Substitutions in a nanobody modelled against a Hymenobacter HTH hxlR-type domain-containing protein

The surface covered by the binder was a mostly helical face of an HTH hxlR-type domain-containing protein from Hymenobacter. Its main feature was a helix that presented glutamates toward one end, hydrophobic side chains in the middle and glutamines toward the other end. The binder was a nanobody (VHH) of 116 residues. All structures and effects on binding were computed, and none was measured.

Target sequence, which may represent one domain of the protein: MTNSDLTSCAQTMHALRHALLVVNGKWKLQIIVALQTGTRHFRGLERSVPGISTKVLAKELKELEAHQFIVRTVSPGPPVVVDYQLLPYARSLDPVIEVLEAWGLQHQQRLDSLSGLPTHVRLP

Starting nanobody sequence: QLQLVESGGGLVQAGGSLRLSCTASGSTGLMGWFRQGPGKEREFVAVITSDGAFMYYVDSVKGRFTISRDNAKNTLYLQMNSLKSEDTAVYYCAARPKGGGETSYWGKGTRVTVSS

Residues were numbered sequentially along each chain, without an antibody numbering scheme. In the starting model, binder Leu30, Thr49 and Ser50 gathered around target Glu98, and binder Arg96 formed a salt bridge with target Glu101. Binder Phe54 rested on target Val99, binder Val47 on Ala102, and binder Tyr56 on Ala102, Trp103 and Gln106. Farther along the helix, binder Phe44 covered target Leu105, Gln106 and Gln109, while off to one side binder Glu102 lay against target Val33. Each trial made one or more changes to the best nanobody so far, called the baseline, and was compared with it.

Trial 1 combined Gly29Lys and Thr49Asn, and the variant ranked far worse than the starting design. Binder Gly29 had only grazed target Glu98, whereas Thr49 had packed against Glu98 and Val99. The variant could not be placed reliably on the target, so its contacts were unknown. Asparagine lacks the methyl group that lets threonine sit well against a valine, and replacing a glycine can strain a loop, so either change might have been responsible. Neither was kept.

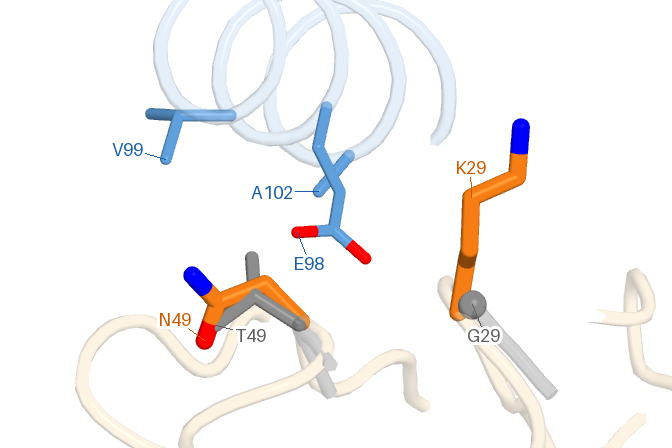
Thr49Asn and Gly29Lys near target Glu98, Val99 and Ala102, with old side chains in gray, new ones in orange and target residues in blue. The close-ups each come from a single predicted structure, whose polar contacts are dashed; the description keeps to bonds found in a majority of the models.

Trial 2 combined Phe54Asn and Tyr56Phe, and the modelled interface improved. Binder Asn54 kept only a trace of the contact that phenylalanine had made with target Val99, while Phe56 lay against target Ala102, Trp103 and Gln106 as tyrosine had. Elsewhere, binder Glu43 gained a hydrogen bond to target Gln109, the backbone of binder Tyr57 gained one to Gln106, and binder Val47 reached Leu105. Removing a ring and a hydroxyl may have let the nanobody settle closer to the glutamine end of the helix, although the two effects could not be separated. This variant became the baseline.

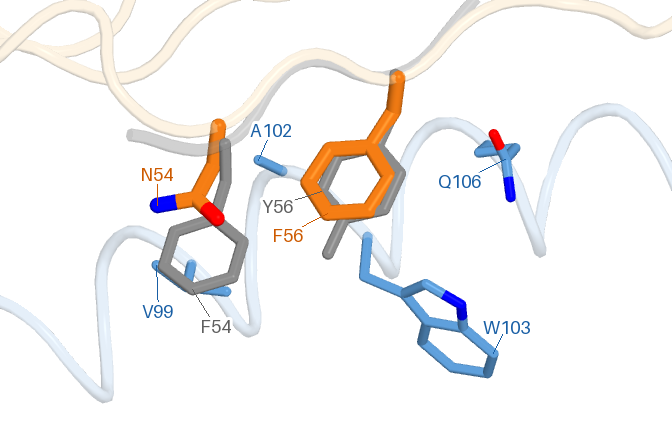
Tyr56Phe and Phe54Asn beside target Val99, Ala102, Trp103 and Gln106.

In trial 3, Phe56Thr was predicted to impair binding severely. The binder's phenyl ring had spanned target Ala102, Trp103 and Gln106, and without it no dependable arrangement of the complex emerged. A short, polar threonine probably could not reach across the small alanine to its larger neighbors. Phe56 was retained.

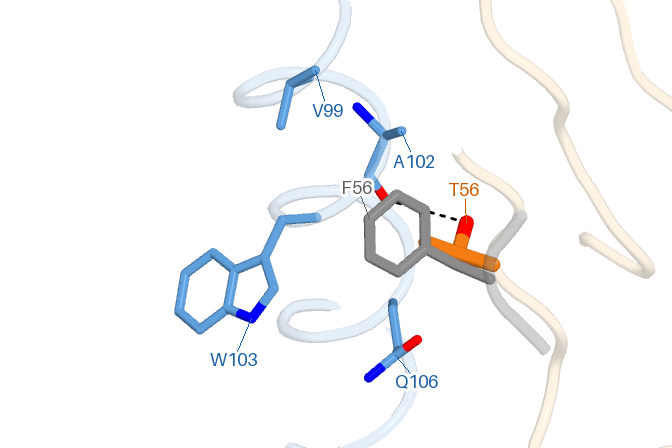
Phe56Thr facing target Val99, Ala102, Trp103 and Gln106.

Trial 4 introduced Met55Lys and Ser104Glu, which left the ranking about the same. Binder position 55 had no consistent target contact with either side chain, and position 104 merely exchanged a glancing contact with target Pro124 for one with Arg122. Backbone hydrogen bonds appeared from binder Gly101 and Glu102 to target Gln36 and Thr37, respectively, but binder Glu43 lost its bond to Gln109 and binder Arg96 its packing against Glu101. These gains and losses may have offset one another, and the baseline stood.

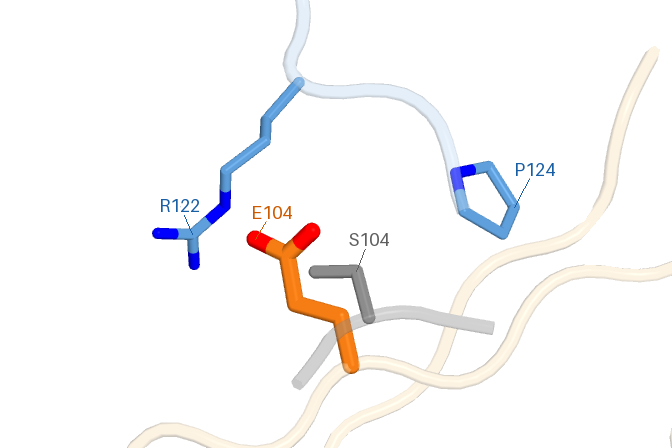
Ser104Glu with target Arg122 and Pro124.

Gly101Leu, in trial 5, was predicted to have little effect on binding. Where the binder's glycine had just brushed target Thr37, leucine lay against Val33, Gln36 and Thr37. However, packing was lost between binder Arg96 and target Glu101 and between binder Trp106 and target Leu123. The site evidently had room for a larger side chain, but filling it brought no net benefit, and the change was set aside.

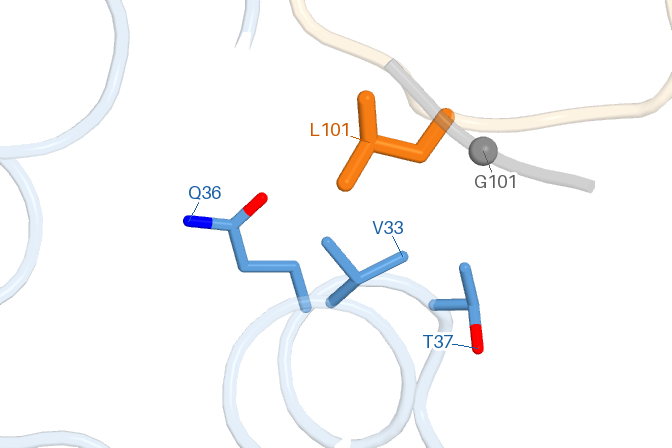
Gly101Leu next to target Val33, Gln36 and Thr37.

With Ser50Asp in trial 6, the modelled interface deteriorated sharply. Binder Ser50 had hydrogen-bonded to target Glu98 through both its backbone and its side chain, whereas the aspartate variant had no trustworthy placement. A likely explanation was that a hydrogen-bond donor had been replaced by a negative charge directly beside another carboxylate. Ser50 stayed.

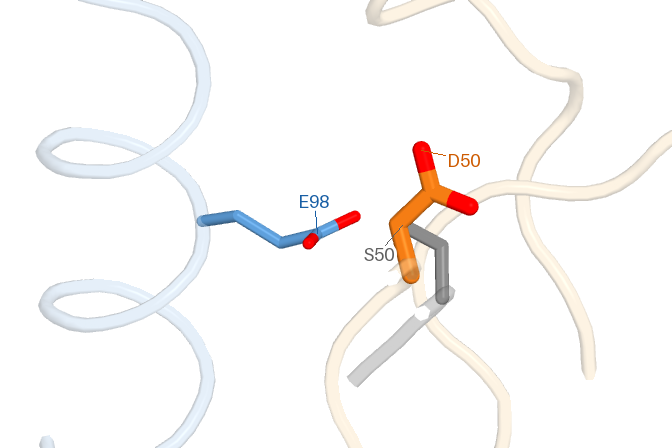
Ser50Asp beside target Glu98.

Trial 7 paired Phe56Ile with Arg96Leu, giving a variant expected to be a much weaker binder. It lacked both the ring that had covered target Ala102, Trp103 and Gln106 and the positive charge that had paired with target Glu101, and its position on the target was uncertain. Aliphatic side chains presumably replaced neither function, although this trial could not apportion the damage. Both changes were discarded.

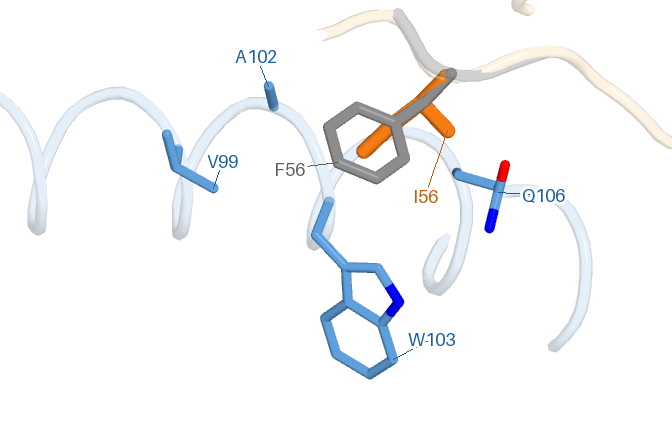
Phe56Ile, with the variant laid onto the earlier design's pose, near target Val99, Ala102, Trp103 and Gln106.

In trial 8, Arg96Thr alone ranked worse than the baseline. The binder's arginine had packed against target Glu101 and formed a salt bridge with it, while threonine made no lasting contact with the target. Binder Trp106 also parted from target Leu123. The result suggested that position 96 needed length, positive charge or both to engage the glutamate, and threonine was not adopted.

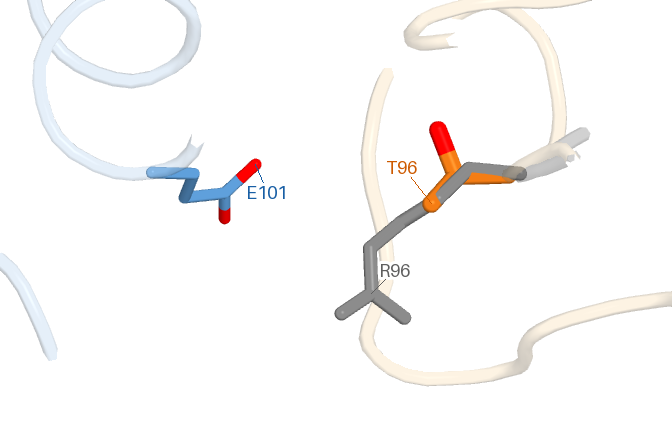
Arg96Thr with target Glu101.

Trial 9 made the changes Ser50Thr and Gly99Val, and the modelled interface neither improved nor deteriorated appreciably. Binder Thr50 reproduced the backbone and side-chain hydrogen bonds of serine to target Glu98, and Val99, like the glycine it replaced, had no regular partner on the target. Together with the aspartate result, this pointed to the hydroxyl as the useful feature at position 50. The baseline was unchanged.

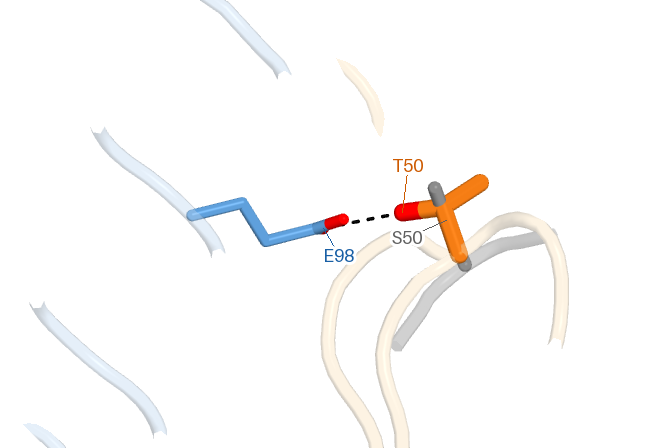
Ser50Thr beside target Glu98.

The Gly99Lys variant of trial 10 ranked about level with the baseline. Neither glycine nor lysine at this binder position held a persistent contact with the target. An added positive charge apparently offered little without an acidic partner to pair with, and it was not carried forward.

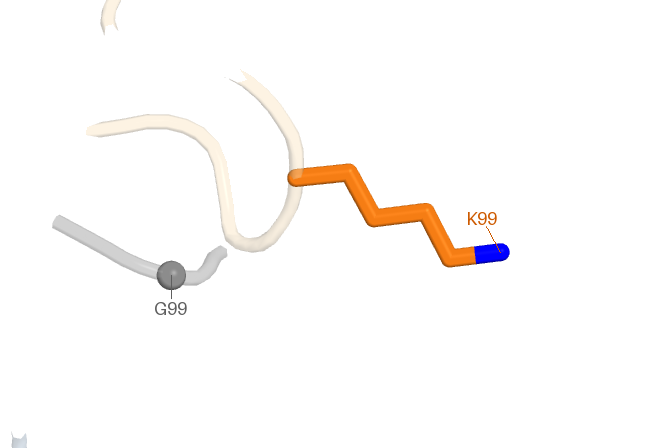
Gly99Lys, with the old binder laid onto the new pose and no target residue close enough to be drawn.

Trial 11 tested Gly99Leu, and predicted binding again remained about the same. Unlike glycine, the binder's leucine reached target Asp94 and Ile97, but binder Trp106 lost its contact with target Leu123. As in trial 5, new packing from this loop came with a loss elsewhere, which may have cancelled its value. Gly99 was retained.

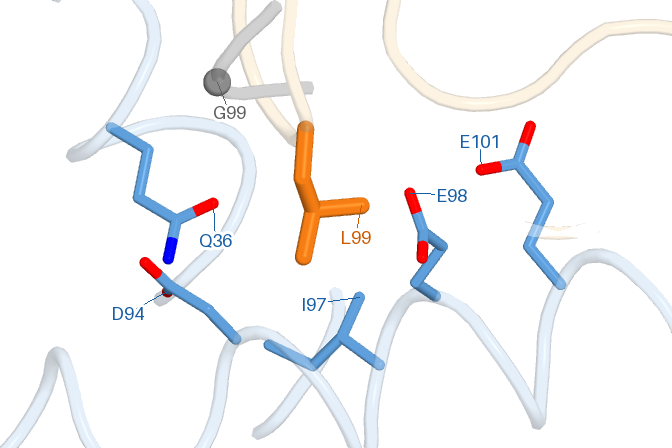
Gly99Leu among target Gln36, Asp94, Ile97, Glu98 and Glu101.

In trial 12, Phe56Val was predicted to impair binding. Valine still touched target Ala102 but fell short of Trp103 and Gln106. Binder Leu30 also lost its backbone hydrogen bond and packing with target Glu98, and binder Glu43 its bond to Gln109. Losses toward both ends of the helix suggested that the central ring helped to seat the whole nanobody. The penalty was smaller than with the similarly shaped threonine, perhaps because valine is nonpolar, but Phe56 remained in the baseline.

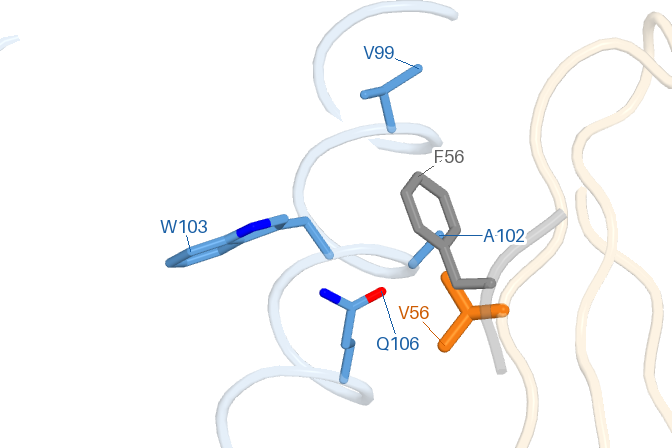
Phe56Val facing target Val99, Ala102, Trp103 and Gln106.

Trial 13 introduced Glu102Pro, and the resulting nanobody was expected to be a stronger binder. In the baseline, binder Glu102 had made only marginal contact with target Thr37. Proline instead nestled against target Val33 and Ala34, and the backbone of neighboring binder Gly101 gained a hydrogen bond to target Gln36. The nonpolar ring plausibly suited this small hydrophobic patch better than a carboxylate, and it may also have stiffened the glycine-rich CDR3 loop. The change entered the baseline.

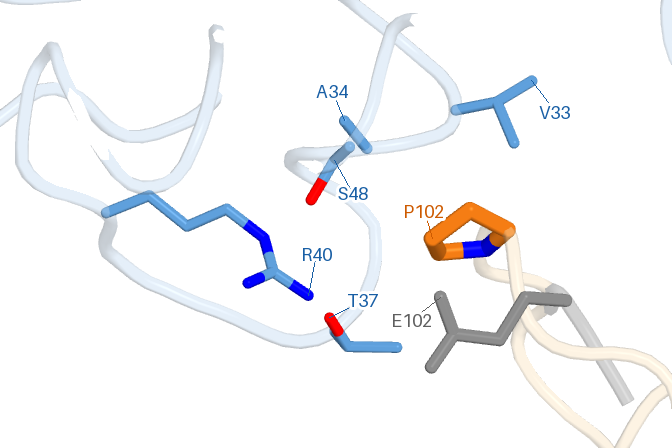
Glu102Pro with target Val33, Ala34, Thr37, Arg40 and Ser48.

Val47Tyr, in trial 14, ranked far worse. Binder Val47 had fitted against target Ala102 and Leu105 near the middle of the interface, and no convincing complex was obtained with tyrosine. The much larger side chain probably had no room there and held the two surfaces apart. Valine was kept.

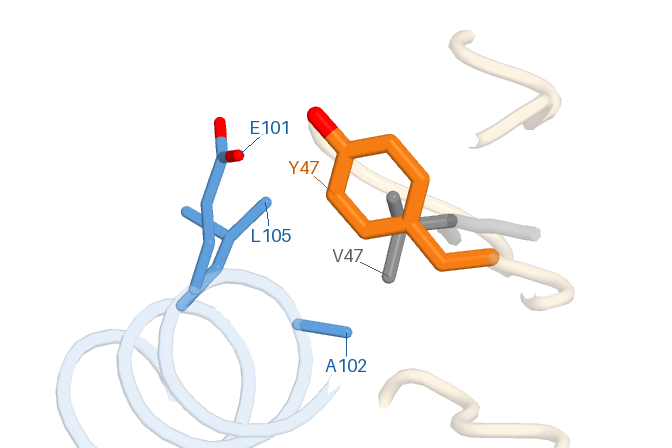
Val47Tyr near target Glu101, Ala102 and Leu105.

Trial 15 combined Asn54His and Phe56Tyr, and the variant was expected to bind about as well as the baseline. Binder His54 packed against target Val99, which asparagine had scarcely reached, and Tyr56 preserved the ring contacts with target Ala102, Trp103 and Gln106. Either aromatic residue therefore seemed acceptable at position 56, at least in this combination, which cautioned against crediting the gain in trial 2 to Tyr56Phe alone. Neither change was taken forward.

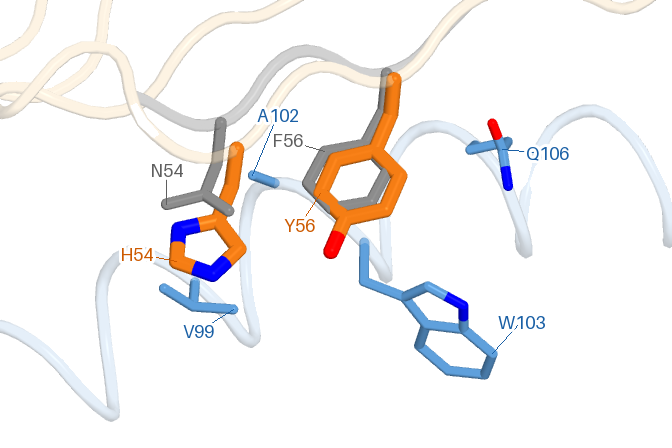
Phe56Tyr and Asn54His beside target Val99, Ala102, Trp103 and Gln106.

In trial 16, Arg96Lys was predicted to improve binding. Both side chains formed a salt bridge with target Glu101, so the contacts did not explain the difference. Lysine may have fitted the available space more easily while keeping the charge that threonine and leucine lacked. The Lys96 variant became the baseline.

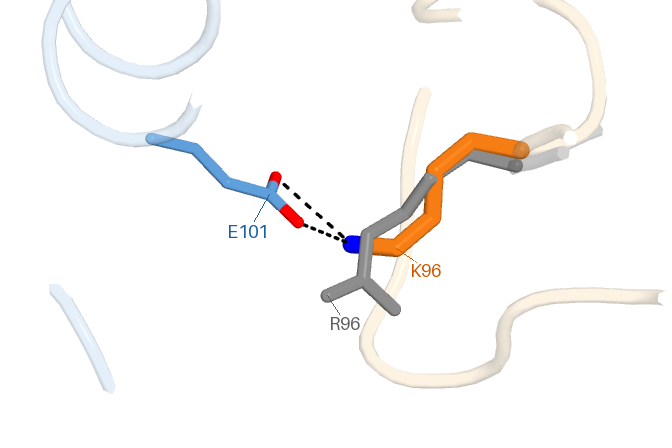
Arg96Lys with target Glu101.

Trial 17 paired Gly99Arg with Pro102Glu, and the modelled interface deteriorated. In this baseline, binder Gly99 had a backbone hydrogen bond to target Arg91, whereas Arg99 found no stable contact. Binder Glu102 lay against target Thr37 in place of proline's contacts with Val33 and Ala34. Binder Phe34 also left target Leu105, and the backbone bonds from binder Phe44 to target Gln109 and from binder Gly101 to target Gln36 disappeared. Trial 13 made the loss of proline a likely contributor, although an effect of the arginine could not be excluded. Both changes were rejected.

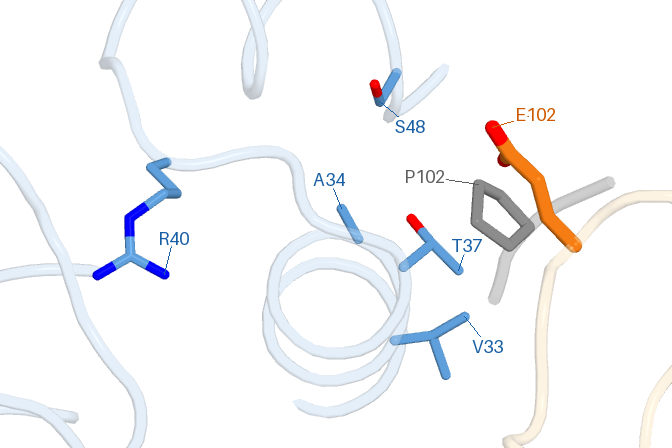
Pro102Glu with target Val33, Ala34, Thr37, Arg40 and Ser48.

The best design overall was that of trial 16, which carried Phe54Asn, Tyr56Phe, Arg96Lys and Glu102Pro. It ranked far better than the starting nanobody, and its interface was predicted with moderate confidence.

Final nanobody sequence: QLQLVESGGGLVQAGGSLRLSCTASGSTGLMGWFRQGPGKEREFVAVITSDGANMFYVDSVKGRFTISRDNAKNTLYLQMNSLKSEDTAVYYCAAKPKGGGPTSYWGKGTRVTVSS

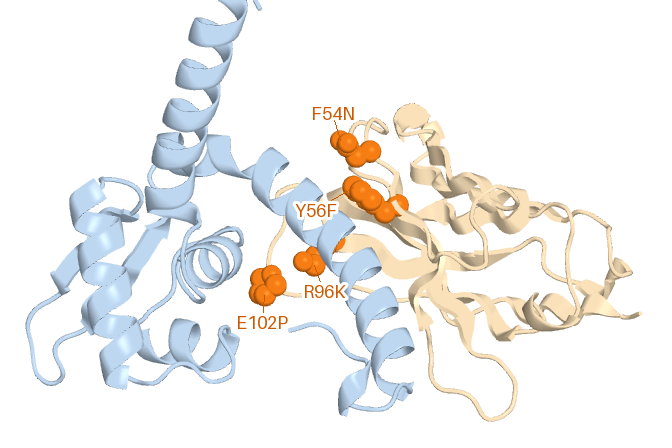
The whole final complex, with the target in pale blue, the binder in pale orange and the side chains that differ from the start as orange spheres.

Taken together, the predictions favored a binder that matched each stretch of the target's main helix. At the acidic end, they favored serine or threonine at binder position 50 for target Glu98, and a long, positively charged side chain at position 96, preferably lysine, for target Glu101. In the middle, they favored an aromatic ring at binder position 56 across target Ala102, Trp103 and Gln106, with a compact valine at position 47. Binder Leu30, Thr49 and Phe44 also supported the interface, although none was varied alone. Beside the helix, proline at binder position 102 suited target Val33 and Ala34, while larger side chains at binder positions 99 and 101 added nothing overall. The predictions disfavored aspartate at binder position 50, small branched residues at 56, bulk at 47, loss of the charge at 96, glutamate in place of proline at 102, and the combination of Gly29Lys with Thr49Asn.